Interviewer: What is the target, and where does the binder sit?

Designer: It is the nucleotidyl transferase AbiEii, the toxin of a type IV toxin-antitoxin system from Eubacteriales. The site is an arginine-rich patch of helices and loops, facing the first and third helices of a 73-residue minibinder.

Interviewer: The target sequence is: MQIDITTGDAITPKEVLYLYKKIFEEGSFGVWAYNVETVLAEKVETILRRGELNTRPRDFYDVYILTKTQSIDHSIFLDALKSTAAHRGTTHIFINISNRLAEISESEALISRWSKYTRDYRYAEAITFEDIMDSMTTLVSTV

The starting binder is: SRQERLYARIVSLFDQLFDAIENDAPSSVLRRLLRQIKAAYEEFRRNARDPGDKRNARIVGRRIALDRGVVDQ

In silico complex, binder last:
Amino acid sequence: MQIDITTGDAITPKEVLYLYKKIFEEGSFGVWAYNVETVLAEKVETILRRGELNTRPRDFYDVYILTKTQSIDHSIFLDALKSTAAHRGTTHIFINISNRLAEISESEALISRWSKYTRDYRYAEAITFEDIMDSMTTLVSTV
Amino acid sequence: SRQERLYARIVSLFDQLFDAIENDAPSSVLRRLLRQIKAAYEEFRRNARDPGDKRNARIVGRRIALDRGVVDQ
């Protein structure tokens, strides 16, 4: 008998387990809780790595919203951030991180893309780019 | 303008490279994308006359160098 737990909405981890099922173990459920700190770390790595060439304002929204709505264990987040960058071969993003954050914060292209995003999506109307970058700076202040 | 369209193509190719990195694409895919970016960049840079184009050429040139290091790891 197959246990069918396709009730999705009542079992929120199901979609997380589905995403990683074919990567890790097919014959046994090596269950990895894809925690919020890992999700946040991947988005922060992406923002730092893509830099001024990032075309996805949603990445910035997601970082802001996660930091404002979720309880983040900073030690777990920092470990996940370092692990993500190591996996991608991108640990250079941590060299002079203050300068990298300043470049992102001052980017006319990113500011313009965010402004357009807030005009197109009502849920983001009240969020300024400065608010997001303040959240980013706080997250990585001890890196 | 032609410079605007070429820059948009460079940005689009970087989008593809960034997605490929995030999705663990093979090194051969990353290298091919970077070669396409470099070719478009050289055409863009050769014709960069106004200050905006010159600034964009510097940004792209630095990114090519950084991302080559990632691709070659």

How should I read the outcomes?

Designer: Each compares a variant with the best design so far. All structures and affinities here are predictions, with no measurements behind them.

Interviewer: What does Phe18→Gly do in the binder's first helix?

Designer: It is expected to enhance affinity, so it stays. Phe18 rests against the target's Arg50 and Leu53, whereas glycine only grazes Arg49 and Arg50. The binder's Glu22 gains a hydrogen bond to the target's Thr46, so removing the ring may let the helix settle better.

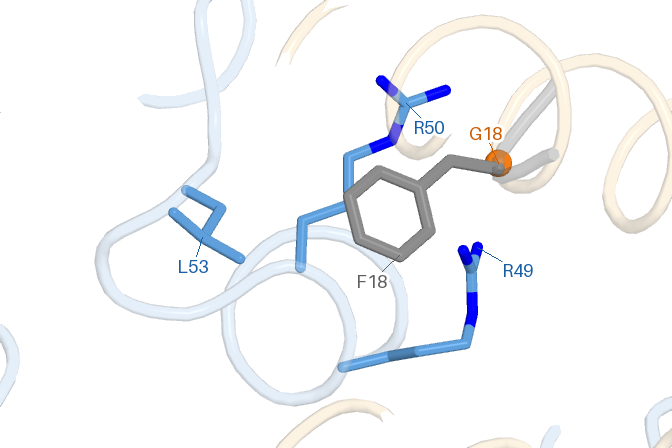
Phe18→Gly, with the old side chain gray, the new residue orange and the target's Arg49, Arg50 and Leu53 blue. The close-ups each come from a single predicted structure, whose polar contacts are dashed; the discussion ignores those that don't recur across predictions.

Interviewer: And Val70→Thr, in the third helix?

Designer: This is predicted to be advantageous and is carried forward. Valine hardly reaches the target. Threonine is similar in size, but its hydroxyl can hydrogen-bond, and it engages the backbone of the target's Gly89 while nestling against Thr90.

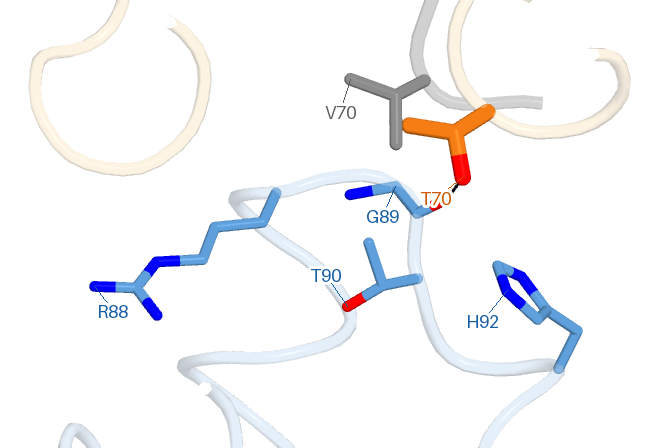
Val70→Thr beside the target's Gly89 and Thr90.

Interviewer: What about Leu66→Phe + Gly69→Pro, in the same helix?

Designer: The pair is predicted to be severely damaging. Leu66 lies against the target's His92 and Gly69 has no lasting partner, but the variant cannot be placed reliably, so neither mutation can be singled out.

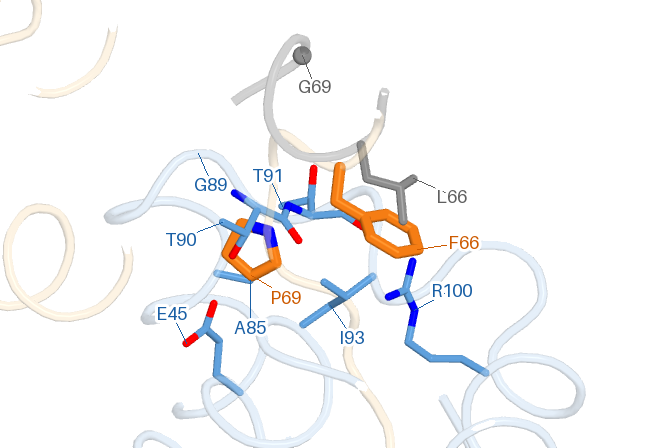
Leu66→Phe + Gly69→Pro overlaid on the earlier pose, near the target's Thr90, Ile93 and Arg100.

Interviewer: How does neighboring Asp67→Ile fare?

Designer: It is expected to reduce affinity sharply. No trustworthy binding arrangement emerges. Asp67 has no steady target partner to lose, so the contacts leave this unexplained.

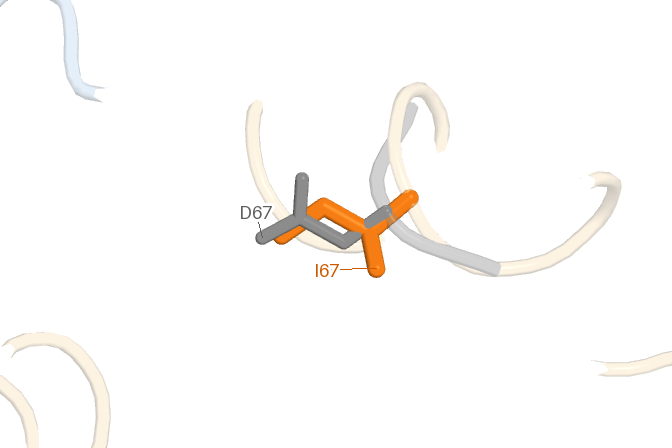
Asp67→Ile overlaid on the earlier pose, with no target residue close enough to draw.

Interviewer: And Arg55→Lys, earlier in that helix?

Designer: It is predicted to be tolerated, without a gain, so arginine stays. Lysine keeps the positive charge but gives up the salt bridge to the target's Glu52 and only brushes Glu108. That bridge seems dispensable.

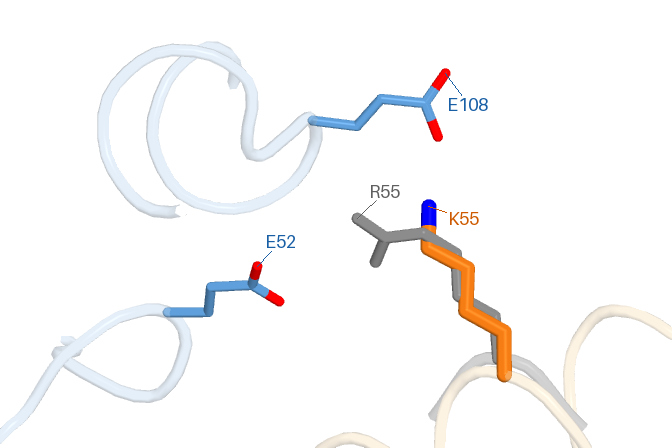
Arg55→Lys with the target's Glu52 and Glu108.

Interviewer: What happens with Arg55→Lys + Gly69→Pro?

Designer: Together they are expected to reduce affinity greatly. The binder's placement becomes uncertain, leaving no new contacts to read. Since lysine alone is tolerated, proline looks responsible in this setting, perhaps because it restricts the backbone.

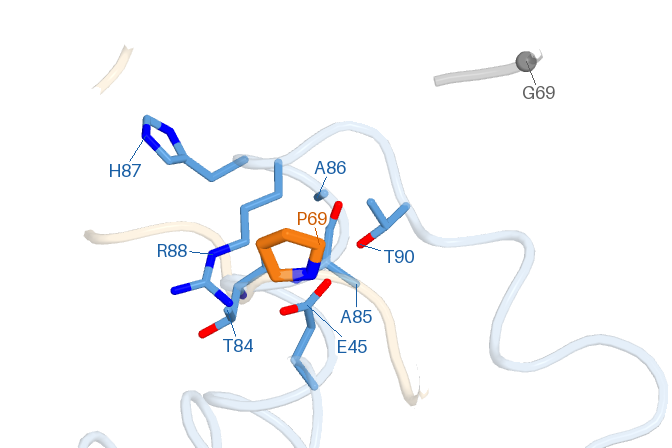
Gly69→Pro overlaid on the earlier pose, near the target's His87, Arg88 and Thr90.

Interviewer: And Arg35→Ala + Leu66→Phe?

Designer: That combination is predicted to be damaging. Position 35, in the second helix, has no regular target contact either way. Phe66 reaches beyond the target's His92 to Arg49, Ile93 and Arg100, and its backbone hydrogen-bonds to His92. More contact does not guarantee a better design, though either mutation could be responsible.

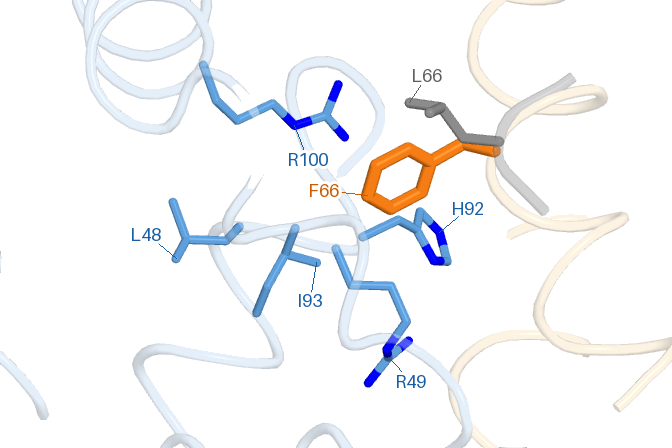
Leu66→Phe among the target's Arg49, His92, Ile93 and Arg100.

Interviewer: What does Ser12→Ala do in the first helix?

Designer: Affinity is expected to stay about level, and serine remains. Neither small side chain holds on to the target, which fits the neutral result.

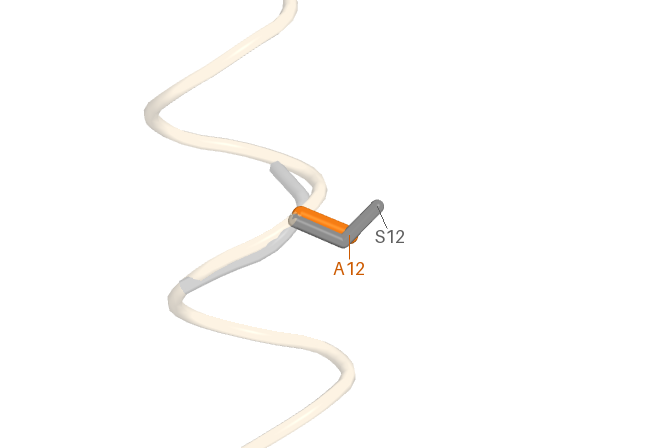
Ser12→Ala, with no target residue near enough to show.

Interviewer: And Val11→Met next door?

Designer: This mutation is expected to reduce affinity. Valine skims the target's Thr55 and Arg113, while the longer methionine leans on Leu53. That hydrophobic contact looks reasonable, so the loss has no obvious explanation.

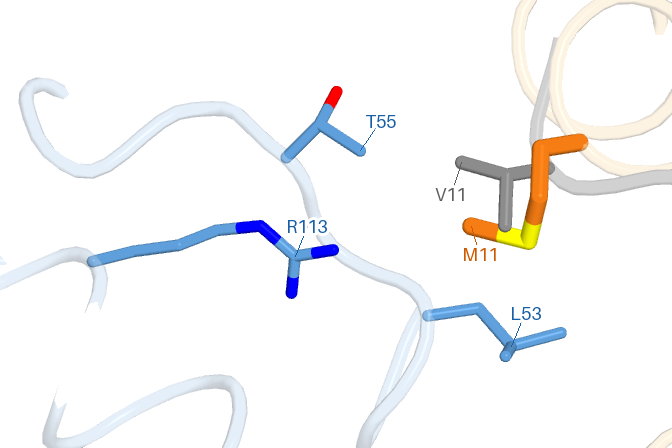
Val11→Met with the target's Leu53, Thr55 and Arg113.

Interviewer: What about Arg35→Ala + Gly69→Pro?

Designer: This pair is predicted to be advantageous, and both join the best design so far. Ala35 remains off the interface, while Pro69 settles against the target's His92, where glycine had no steady contact. The binder's Leu66 gains contacts with the target's Arg49 and Ile93 and a backbone hydrogen bond to His92, although the Arg55 bridge to Glu52 goes. Given proline's earlier results, its effect seems to depend on context, and neither mutation earns the credit alone.

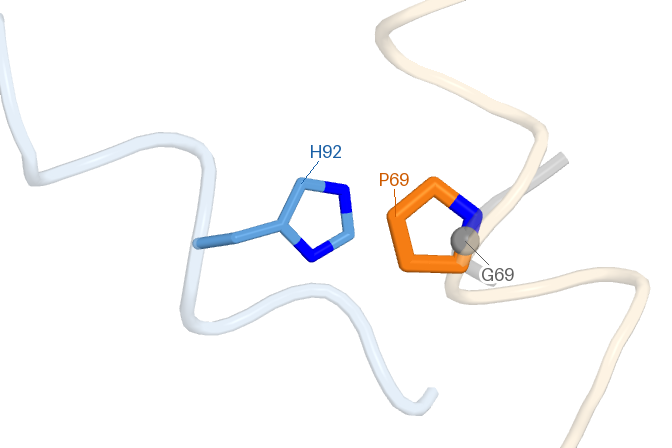
Gly69→Pro beside the target's His92.

Interviewer: And Glu22→Asp + Gln73→Glu, in the first helix and the tail?

Designer: They are expected to reduce affinity. Asp22 keeps the salt bridges to the target's Arg49, Arg50 and Arg56 and adds Arg88. However, it loses the Thr46 hydrogen bond and its packing against the arginines, and sits near the like-charged Glu45. The binder's Asp15 also loses its bridge to Arg50, and position 73 stops grazing the target's Gly89. Glutamate's extra reach may matter at 22, but the trial does not isolate it.

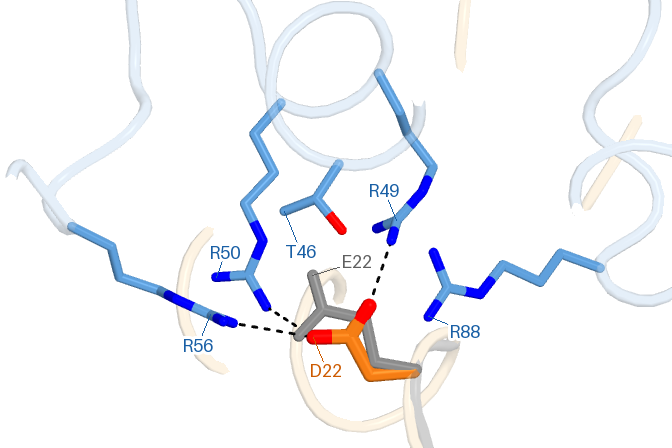
Glu22→Asp with the target's Thr46, Arg49, Arg50, Arg56 and Arg88, the old binder overlaid on the new pose.

Interviewer: How does Leu66→Phe do by itself now?

Designer: It is predicted to be highly damaging. Leucine fits against the target's Arg49, His92 and Ile93, whereas the phenylalanine variant finds no dependable position. The rigid ring may be too bulky here.

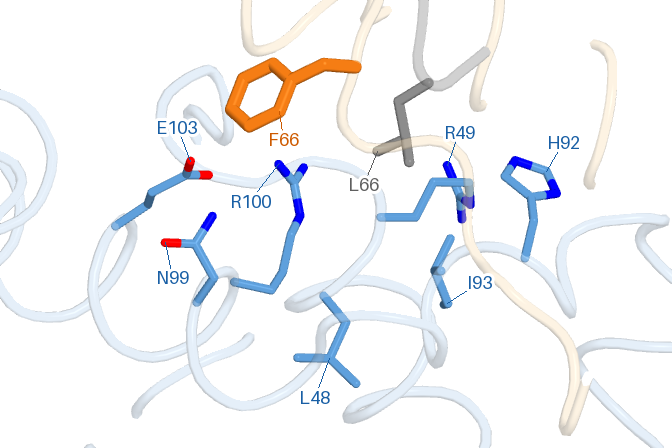
Leu66→Phe overlaid on the earlier pose, near the target's Arg49, His92 and Ile93.

Interviewer: And Thr70→Asn?

Designer: It is expected to reduce affinity steeply. Threonine hydrogen-bonds to the target's Gly89 backbone and sits against Gly89 and Thr90. With asparagine, the complex cannot be modelled confidently. Polarity alone seems insufficient, so threonine's compact, branched shape may count too.

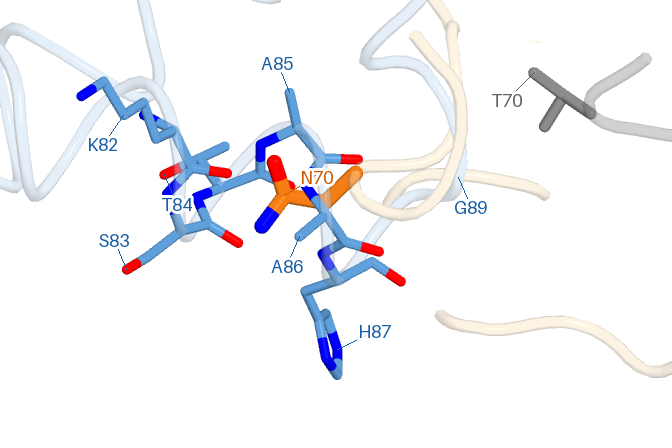
Thr70→Asn overlaid on the earlier pose, near the target's His87 and Gly89.

Interviewer: What about Leu66→Glu?

Designer: The swap is predicted to be tolerated, but is not adopted. Glutamate trades leucine's contacts for a salt bridge to the target's Arg100. The binder's Pro69 leaves His92, and Arg55 replaces Arg62 as the partner of the target's Glu52. Charge pairing apparently offsets the lost packing.

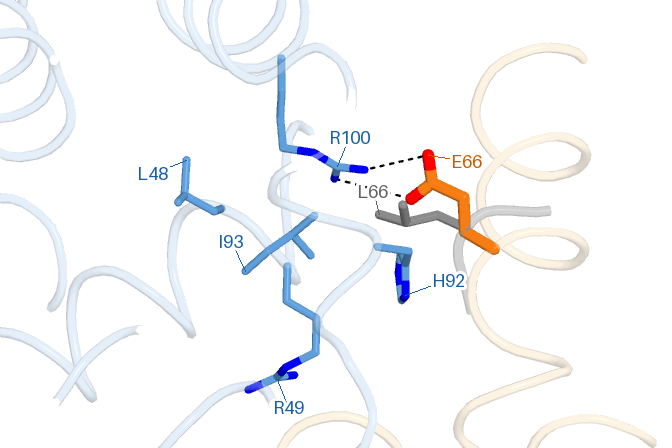
Leu66→Glu with the target's His92, Ile93 and Arg100.

Interviewer: And Arg63→Gln, also in the third helix?

Designer: This is expected to enhance affinity and is kept. Arg63 hydrogen-bonds to the target's Arg50 backbone but brings positive charge close to Arg49. Neutral glutamine retains the Leu53 contact and hydrogen-bonds to the Arg49 backbone and to Arg100. Relief from repulsion plausibly helps.

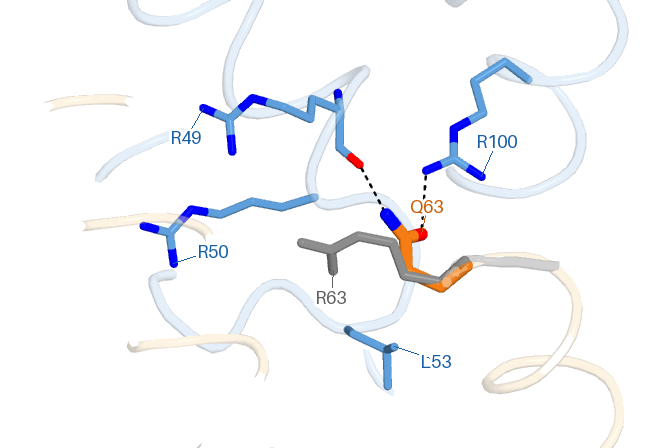
Arg63→Gln among the target's Arg49, Arg50, Leu53 and Arg100.

Interviewer: What does nearby Val60→Leu do?

Designer: It is predicted to be tolerated, and valine stays. Leucine turns a glancing touch on the target's Leu53 into real packing, with no evident benefit.

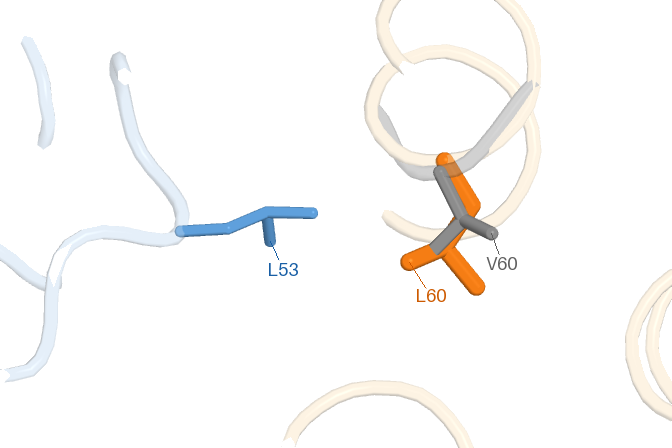
Val60→Leu beside the target's Leu53.

Interviewer: And Arg55→Tyr?

Designer: That is predicted to be very damaging. Arg55 now pairs with the target's Glu108, but tyrosine finds no steady partner and the binder docks differently. Since lysine was tolerated earlier, a flexible, positive side chain may matter more than any particular bridge.

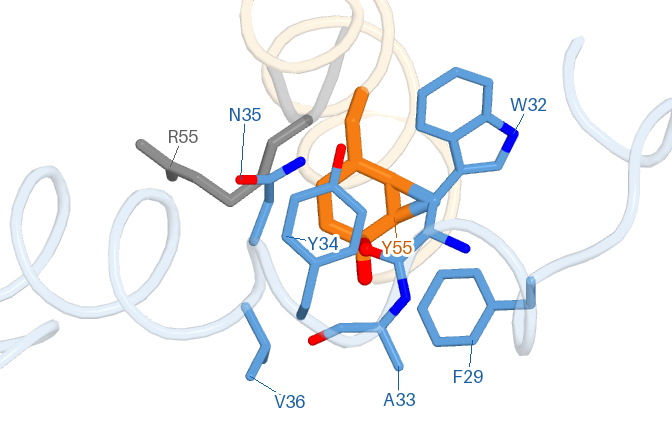
Arg55→Tyr near the target's Trp32 and Tyr34, the old binder overlaid on the new pose.

Interviewer: Which design is best overall?

Designer: The one carrying Phe18→Gly + Arg35→Ala + Arg63→Gln + Gly69→Pro + Val70→Thr. Its interface is confidently modelled, and it is expected to enhance affinity greatly over the start.

Its sequence is: SRQERLYARIVSLFDQLGDAIENDAPSSVLRRLLAQIKAAYEEFRRNARDPGDKRNARIVGRQIALDRPTVDQ

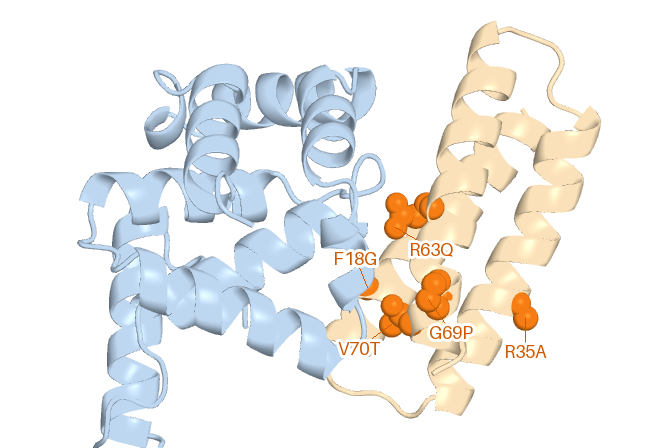
The final complex, with the target pale blue, the binder pale orange and the changed side chains as orange spheres.

Interviewer: So what does this target want from a binder?

Designer: The predictions favor an acidic first helix, with Asp15, Asp19 and Glu22 meeting the target's Arg49, Arg50 and Arg56, and glycine over phenylalanine at 18. The binder's Phe14 and Ile59 cover the target's Leu53, Ile21 lies on Arg49 and Arg88, and Asp24 hydrogen-bonds to His87, though these four were never varied.

In the third helix, they favor a positive side chain at 55, neutral hydrogen-bonding glutamine at 63, leucine or glutamate at 66, and threonine at 70 for the target's Gly89 backbone. Pro69 is favored only alongside Ala35. They disfavor aromatic rings at 55 and 66, methionine at 11, isoleucine at 67, asparagine at 70, and Asp22 combined with Glu73.